# Shaping a nanobody against ComE operon protein 2

Our target was bacterial ComE operon protein 2: MERISWNQYFMAQSHLLALRSTCERLAVGATIVRDKRIIAGGYNGSIAGDVHCADVGCYVIDHHCVRTIHAEMNAILQCAKFGAPTADAEIYVTHFPCLHCCKAIIQAGIRTVYYAKRL

Our starting nanobody, numbered sequentially rather than by an antibody scheme, was: QVQLQESGGGLVQAGGSLRLSCAASGSTPSNPYRGWYRQAPGKEREFVAGIFSAGGIDYADSVKGRFTISRDNAKNTVYLQMNSLKPEDTAVYYCAVLGMEIVEDDGDYNVIKIYWGQGTQVTVSS

Structure prediction before any mutation:
Amino acid sequence: MERISWNQYFMAQSHLLALRSTCERLAVGATIVRDKRIIAGGYNGSIAGDVHCADVGCYVIDHHCVRTIHAEMNAILQCAKFGAPTADAEIYVTHFPCLHCCKAIIQAGIRTVYYAKRL
Amino acid sequence: QVQLQESGGGLVQAGGSLRLSCAASGSTPSNPYRGWYRQAPGKEREFVAGIFSAGGIDYADSVKGRFTISRDNAKNTVYLQMNSLKPEDTAVYYCAVLGMEIVEDDGDYNVIKIYWGQGTQVTVSS
């Protein structure tokens, strides 16, 4: 078996995280990497202590499910919660980030976004 | 390599208007996101306005109704029309562009890099 590249490895980690998603519309996973170390990961899911879309259905405003937090945002928030700097980091995400996540990614100082090719 | 050139900054009286431009070279018009950010002295850089290639637009609450973001894909340029300017709008304004990179490896992924301009000063006097 050939040794996979770092990019293949980190993207695969994001695909695994997507398997934990609670969103019925789209399962998304995201991994934040700095210096070839995974410093955070996330999947789209409900806010802690709220109900999951899988249990009650999505609540959609402006073609977004607003009940869940996006994978990218959850990963960035994990960095904030545990004190991992995001400046000059890279993010691997299974789907192209929405406008709100692009804003956050840029604001966090992330330099590179990898996203999976379309299904 | 994407290079960004910002222009249109300057000194203006409160209530006045300015139009900022950010021209990108070395990238394609298919850039999925372009945005304006600003940094006042002693403060962190903050979001001002952003535009998605698919048509989505967002503004910071402090500028809604006064600022308008637009893009001209033929010129690979994004604009920020700033009306009813206030002294608190004084800052260095930066544009940011997500630039699609050409990837030749076997990976099943696309690469976007975030590029920043050098900034243009906007000063609003009372």

Every structure and binding effect here was predicted by computer, not measured at the bench.

## 1. G56E, Y109I and I112L

Binder G56 grazed target L99. In CDR3, Y109 touched target Y114 and hydrogen-bonded to N7, while I112 lay against target F96 and Y115. Per the model, binding after these mutations moved upward, and this variant became the parent sequence.

E56 now rested on target L99, I109 reached target N7, Q8, M11 and Y114, and L112 added packing against target V113, keeping their backbone hydrogen bond. A closer fit probably helped, though no single mutation could be credited.

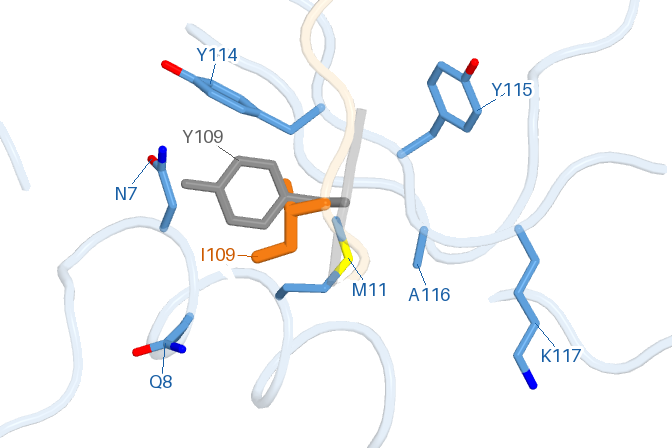
Y109I is shown near target N7, M11 and Y114, with the old side chain gray, the new orange and the target blue. These views use one predicted model apiece and draw its polar contacts as dashes; the text counts only contacts that most of the models share.

## 2. Y33D and I57L

In CDR1, Y33 lay across target L99, C102 and I106, while binder I57 only brushed L99. When introduced, the pair severely impaired predicted binding, and was dropped.

No reliable pose emerged. Plausibly, a short, charged aspartate could not replace a ring on this largely nonpolar helix face.

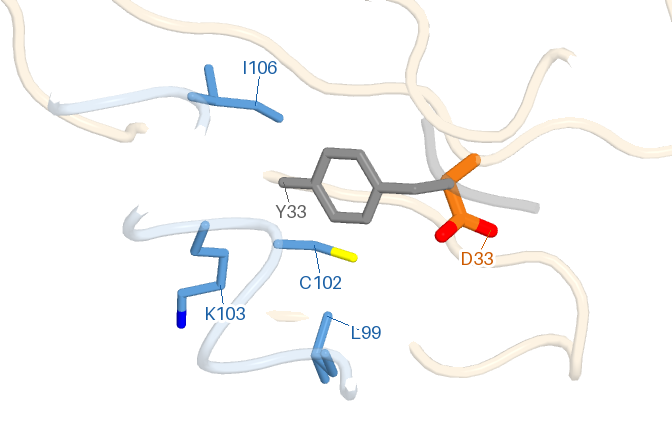
Y33D appears beside target L99, C102, K103 and I106.

## 3. N110G

Binder N110 touched target Y115 and hydrogen-bonded to its backbone through both main chain and side chain. All told, the N110G variant was predicted to bind more strongly, and became the parent sequence.

Glycine kept the main-chain bond, and binder L112 gained target P97. Perhaps the added flexibility let CDR3 settle better along the target strand.

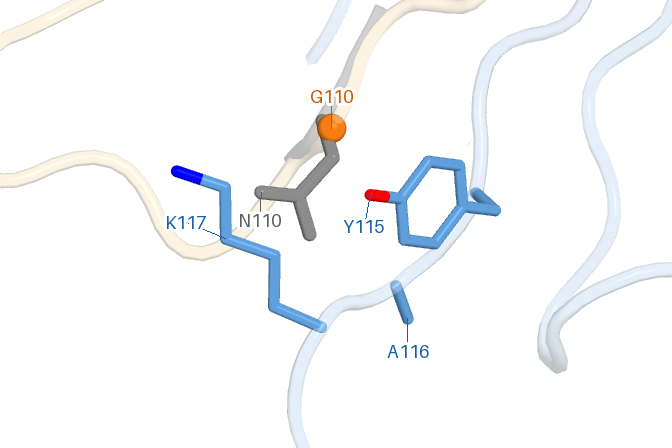
N110G is drawn with target Y115, A116 and K117.

## 4. V103N and I114T

Binder V103 skimmed target N7; binder I114 touched target I106 and R111, pairing backbones with the latter. Modelled binding rose relative to the parent sequence, and both mutations were kept.

N103 made no lasting contact. T114 gave up target I106 but kept the pairing and added hydrogen bonds to the backbone of target I110 and R111. Its hydroxyl likely suited that exposed strand edge, although its effect was not isolated.

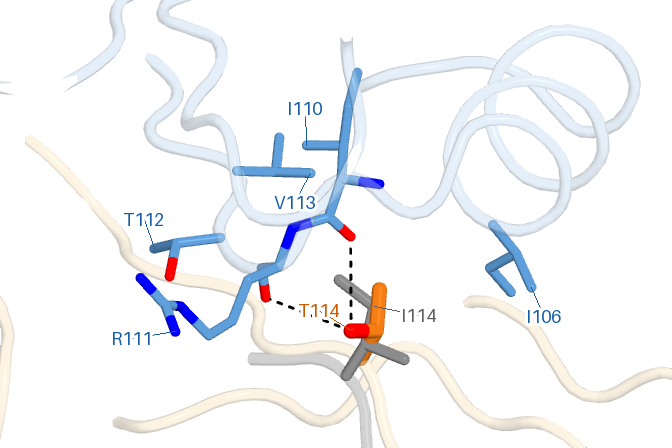
I114T sits among target I106, I110 and R111.

## 5. T28E, F52T and V111I

Binder T28 had no stable partner, F52 covered target F96, C98 and L99, and V111 touched target Y114. Together, these mutations had essentially no effect on predicted binding, so the parent sequence stayed.

E28 remained unengaged, T52 kept only target L99, and I111 still met target Y114. The ring at binder position 52 thus seemed dispensable.

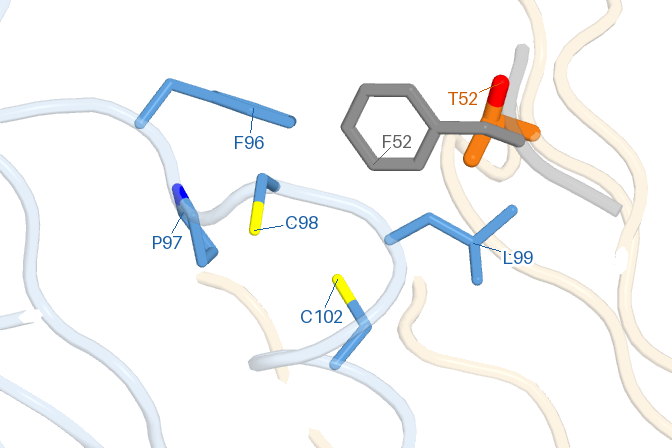
F52T is shown with target F96, C98 and L99.

## 6. I57F and A96F

Binder I57 grazed target L99, and binder A96 sat against target I106. Overall, this variant was computed to bind more weakly, and was set aside.

Neither phenylalanine found a new partner. Despite some gains elsewhere, binder Y37 and R45 lost hydrogen bonds to target K103 and Q107, respectively, and binder L98 left target I106. Bulk at binder position 96 may have crowded the target helix.

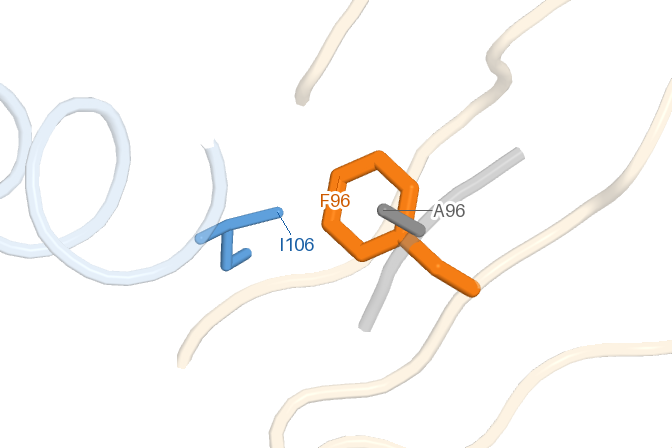
Binder A96F appears beside target I106.

## 7. Y33N

In the parent sequence, Y33 spanned target L99, C102, K103 and I106. According to the model, binding after Y33N moved downward, and the mutation was not kept.

Asparagine reached only target C102, and neighboring binder P32 lost target F96. New contacts elsewhere apparently could not make up for losing the broad ring.

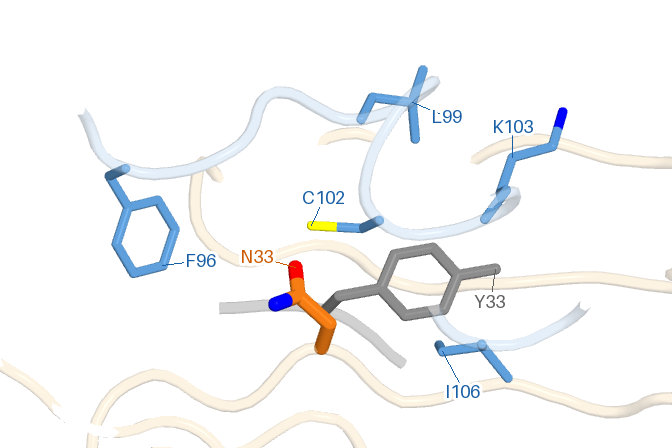
Y33N is drawn with target F96, L99, C102, K103 and I106.

## 8. P32Y, Y33N and V111A

Binder P32 touched target F96, Y33 covered the target helix, and V111 met target Y114. Introducing these mutations sharply impaired predicted binding, so the parent sequence stood.

Y32 and A111 kept those partners, but N33 scarcely reached the target, and binder F52 and A96 lost packing. The drop exceeded that of Y33N alone, suggesting that one or both companions compounded the damage.

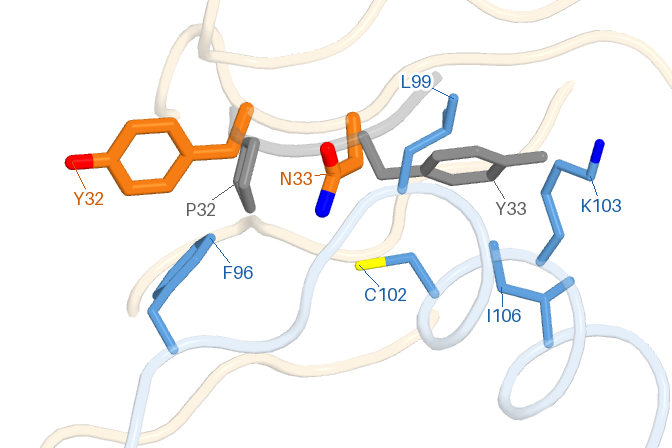
Y33N and P32Y appear near target F96, L99 and C102.

## 9. Y33L and D58I

Binder Y33 rested on the target helix, where binder D58 touched H100 and formed a salt bridge with K103. In sum, this variant was expected to bind far more weakly, and was discarded.

The model could not place it with confidence. Removing the ring, the charge facing target K103, or both could have been responsible.

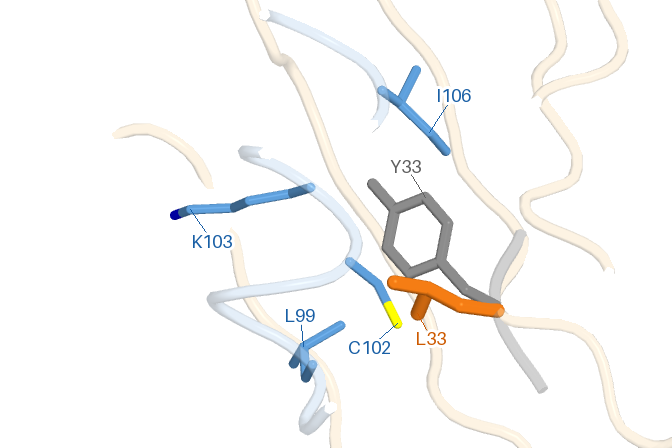
Y33L is overlaid on the earlier pose, beside target L99, C102, K103 and I106.

## 10. Y33F, F52T and V111I

Binder Y33 again started on target L99, C102, K103 and I106, with F52 on target F96, C98 and L99, and V111 on target Y114. Computed binding moved upward, and all three mutations entered the parent sequence.

F33 held target C102, K103 and I106, T52 touched target L99, and I111 kept target Y114. Since variant 5 shared F52T and V111I and changed little, Y33F was the likeliest cause, though T28E clouded that comparison. A ring without a hydroxyl may have been easier to bury.

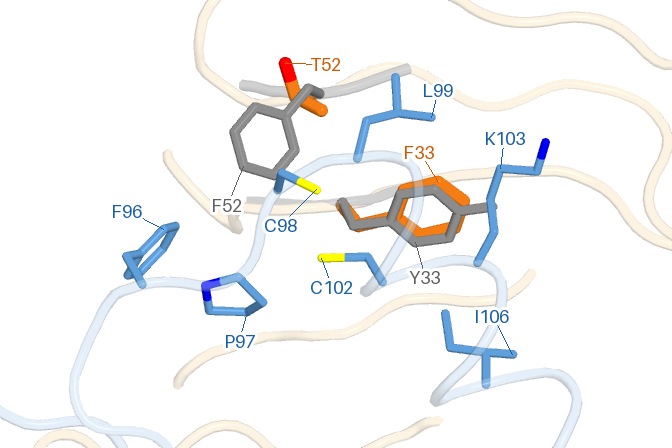
Y33F and F52T are shown with target L99, C102, K103 and I106.

## 11. P32L and D105Q

Binder P32 leaned on target F96, while D105 had no persistent contact. Placed in this binder, the pair impaired predicted binding, and was left behind.

L32 still met target F96, Q105 stayed free, and binder D106 gained a hydrogen bond to target S5. These contacts did not explain the decline.

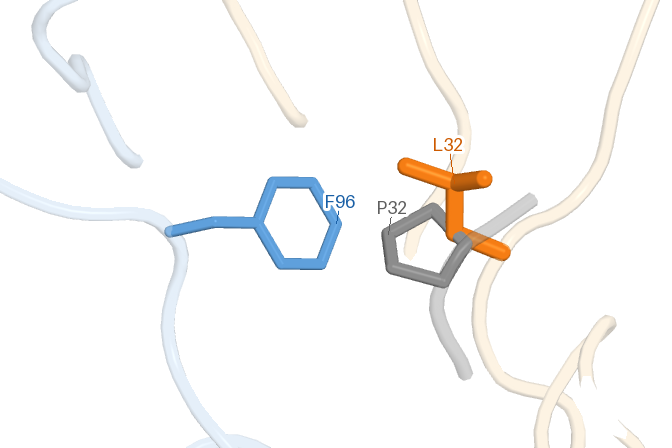
P32L sits beside target F96.

## 12. P32Y

Here P32, resting on target F96, changed alone. On balance, the P32Y variant was predicted to bind about as well as the parent sequence, which stayed.

Tyrosine kept target F96, reached C102 and hydrogen-bonded to the backbone of P97. Those gains may merely have offset the loss of proline's rigidity.

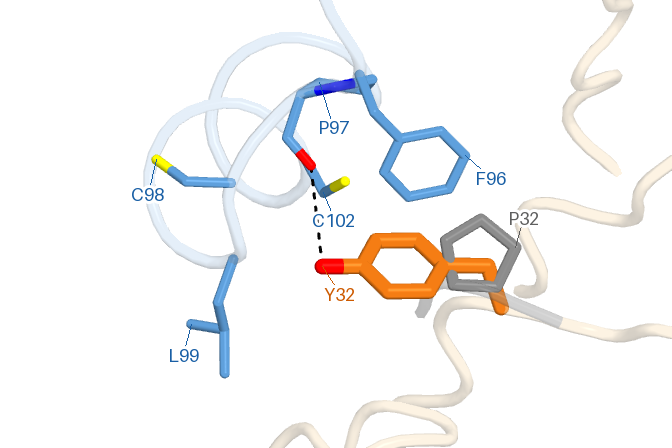
P32Y appears with target F96, P97 and C102.

## 13. P29F

Binder P29, in CDR1, had no regular target partner. Per the model, binding after P29F moved neither up nor down appreciably, and the parent sequence remained.

Although binder F33 and A96 picked up packing, F29 itself never settled on the target, which probably explained the indifference.

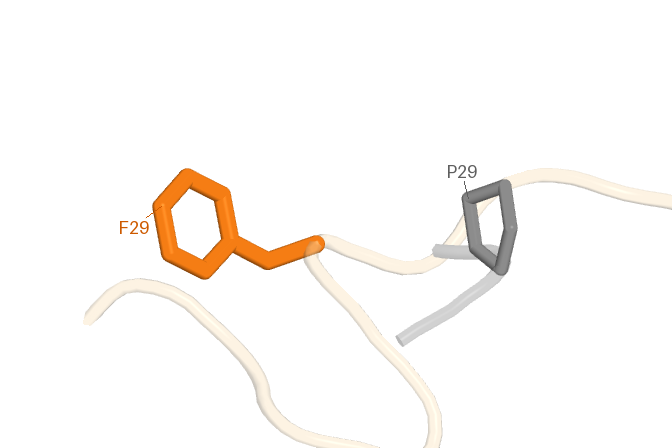
P29F is shown with the old binder overlaid on the new pose and no target residue close enough to draw.

## 14. D108E, I109T and L112I

Binder D108 paired backbones with target K117, I109 touched target N7, M11 and Y114, and L112 nestled among target F96, P97, V113 and Y115. Once introduced, these mutations weakened modelled binding, and were dropped.

E108 and I112 preserved their contacts, but T109 retained only target Y114. A smaller, more polar residue there was a plausible culprit, though the altered branching at binder position 112 could also have mattered.

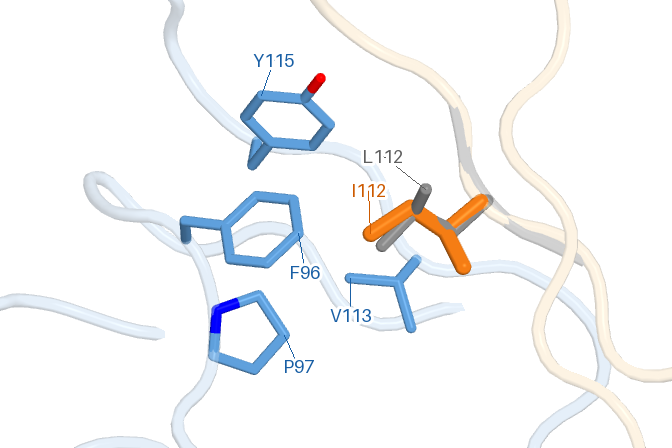
L112I sits among target F96, P97, V113 and Y115.

## 15. R34M, M100E and I102R

Binder M100 brushed target Y115, while R34 and I102 had no steady partners. All told, this variant was predicted to bind more strongly, and became the parent sequence.

E100 packed against target Y115, hydrogen-bonded to it and formed a salt bridge with target R118, while binder D108 lost its backbone bond to target K117. Charge pairing offered the simplest explanation, though M34 and R102, both unengaged, might have acted indirectly.

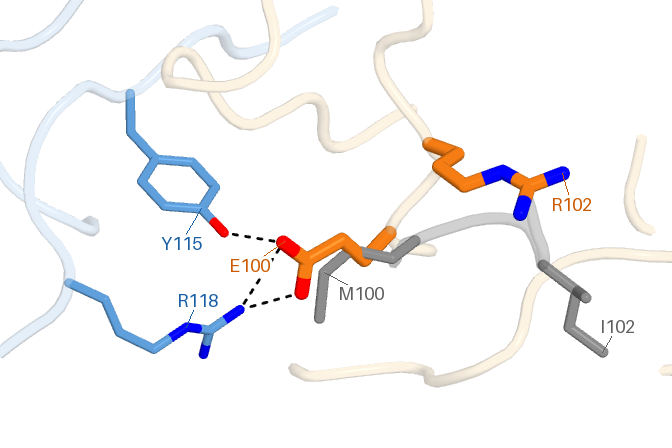
M100E and I102R are drawn with target Y115 and R118.

## 16. D106E

Binder D106 hydrogen-bonded to target S5. Lengthening it to glutamate had no clear effect on predicted binding, and the mutation was not carried forward.

E106 kept that bond, added another to target N7 and touched Q8. Such polar contacts may have gained little over contact with water.

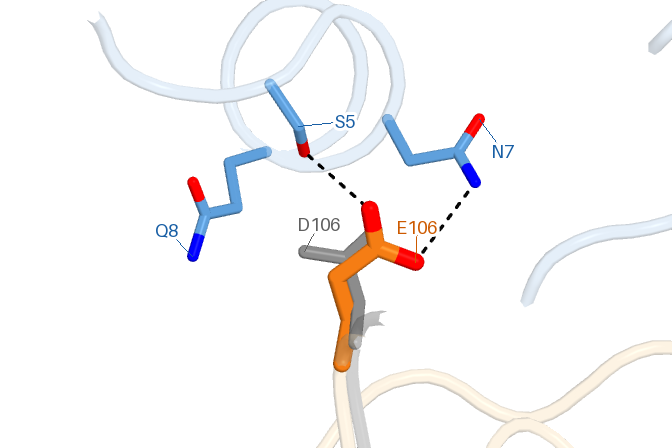
D106E appears beside target S5, N7 and Q8.

## What the target wanted

Variant 15 was the best overall, with a confidently modelled interface and far better predicted binding than the start: QVQLQESGGGLVQAGGSLRLSCAASGSTPSNPFMGWYRQAPGKEREFVAGITSAGEIDYADSVKGRFTISRDNAKNTVYLQMNSLKPEDTAVYYCAVLGEERNEDDGDIGILKTYWGQGTQVTVSS

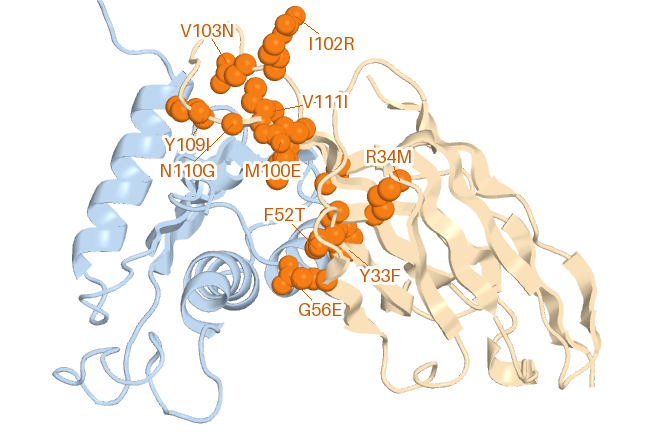
The final complex is shown with the target pale blue, the binder pale orange and side chains differing from the start as orange spheres.

So what did the predictions favor? On the target helix from L99 to Q107, they favored an aromatic ring at binder position 33, probably best as phenylalanine, with a small residue at 96 and an acidic D58 facing target K103. Framework residues Y37, R45, F47 and W116 completed that surface.

Along the target strand from R111 to Y115, they favored backbone pairing through binder G110, L112 and T114, with nonpolar side chains at 109, 111 and 112. An acid at binder position 100 appeared to suit target Y115 and R118.

They disfavored variants that removed the ring at binder position 33, added bulk at 96 or put threonine at 109. Extra contacts alone, as at binder positions 32 and 106, were not enough to improve predicted binding.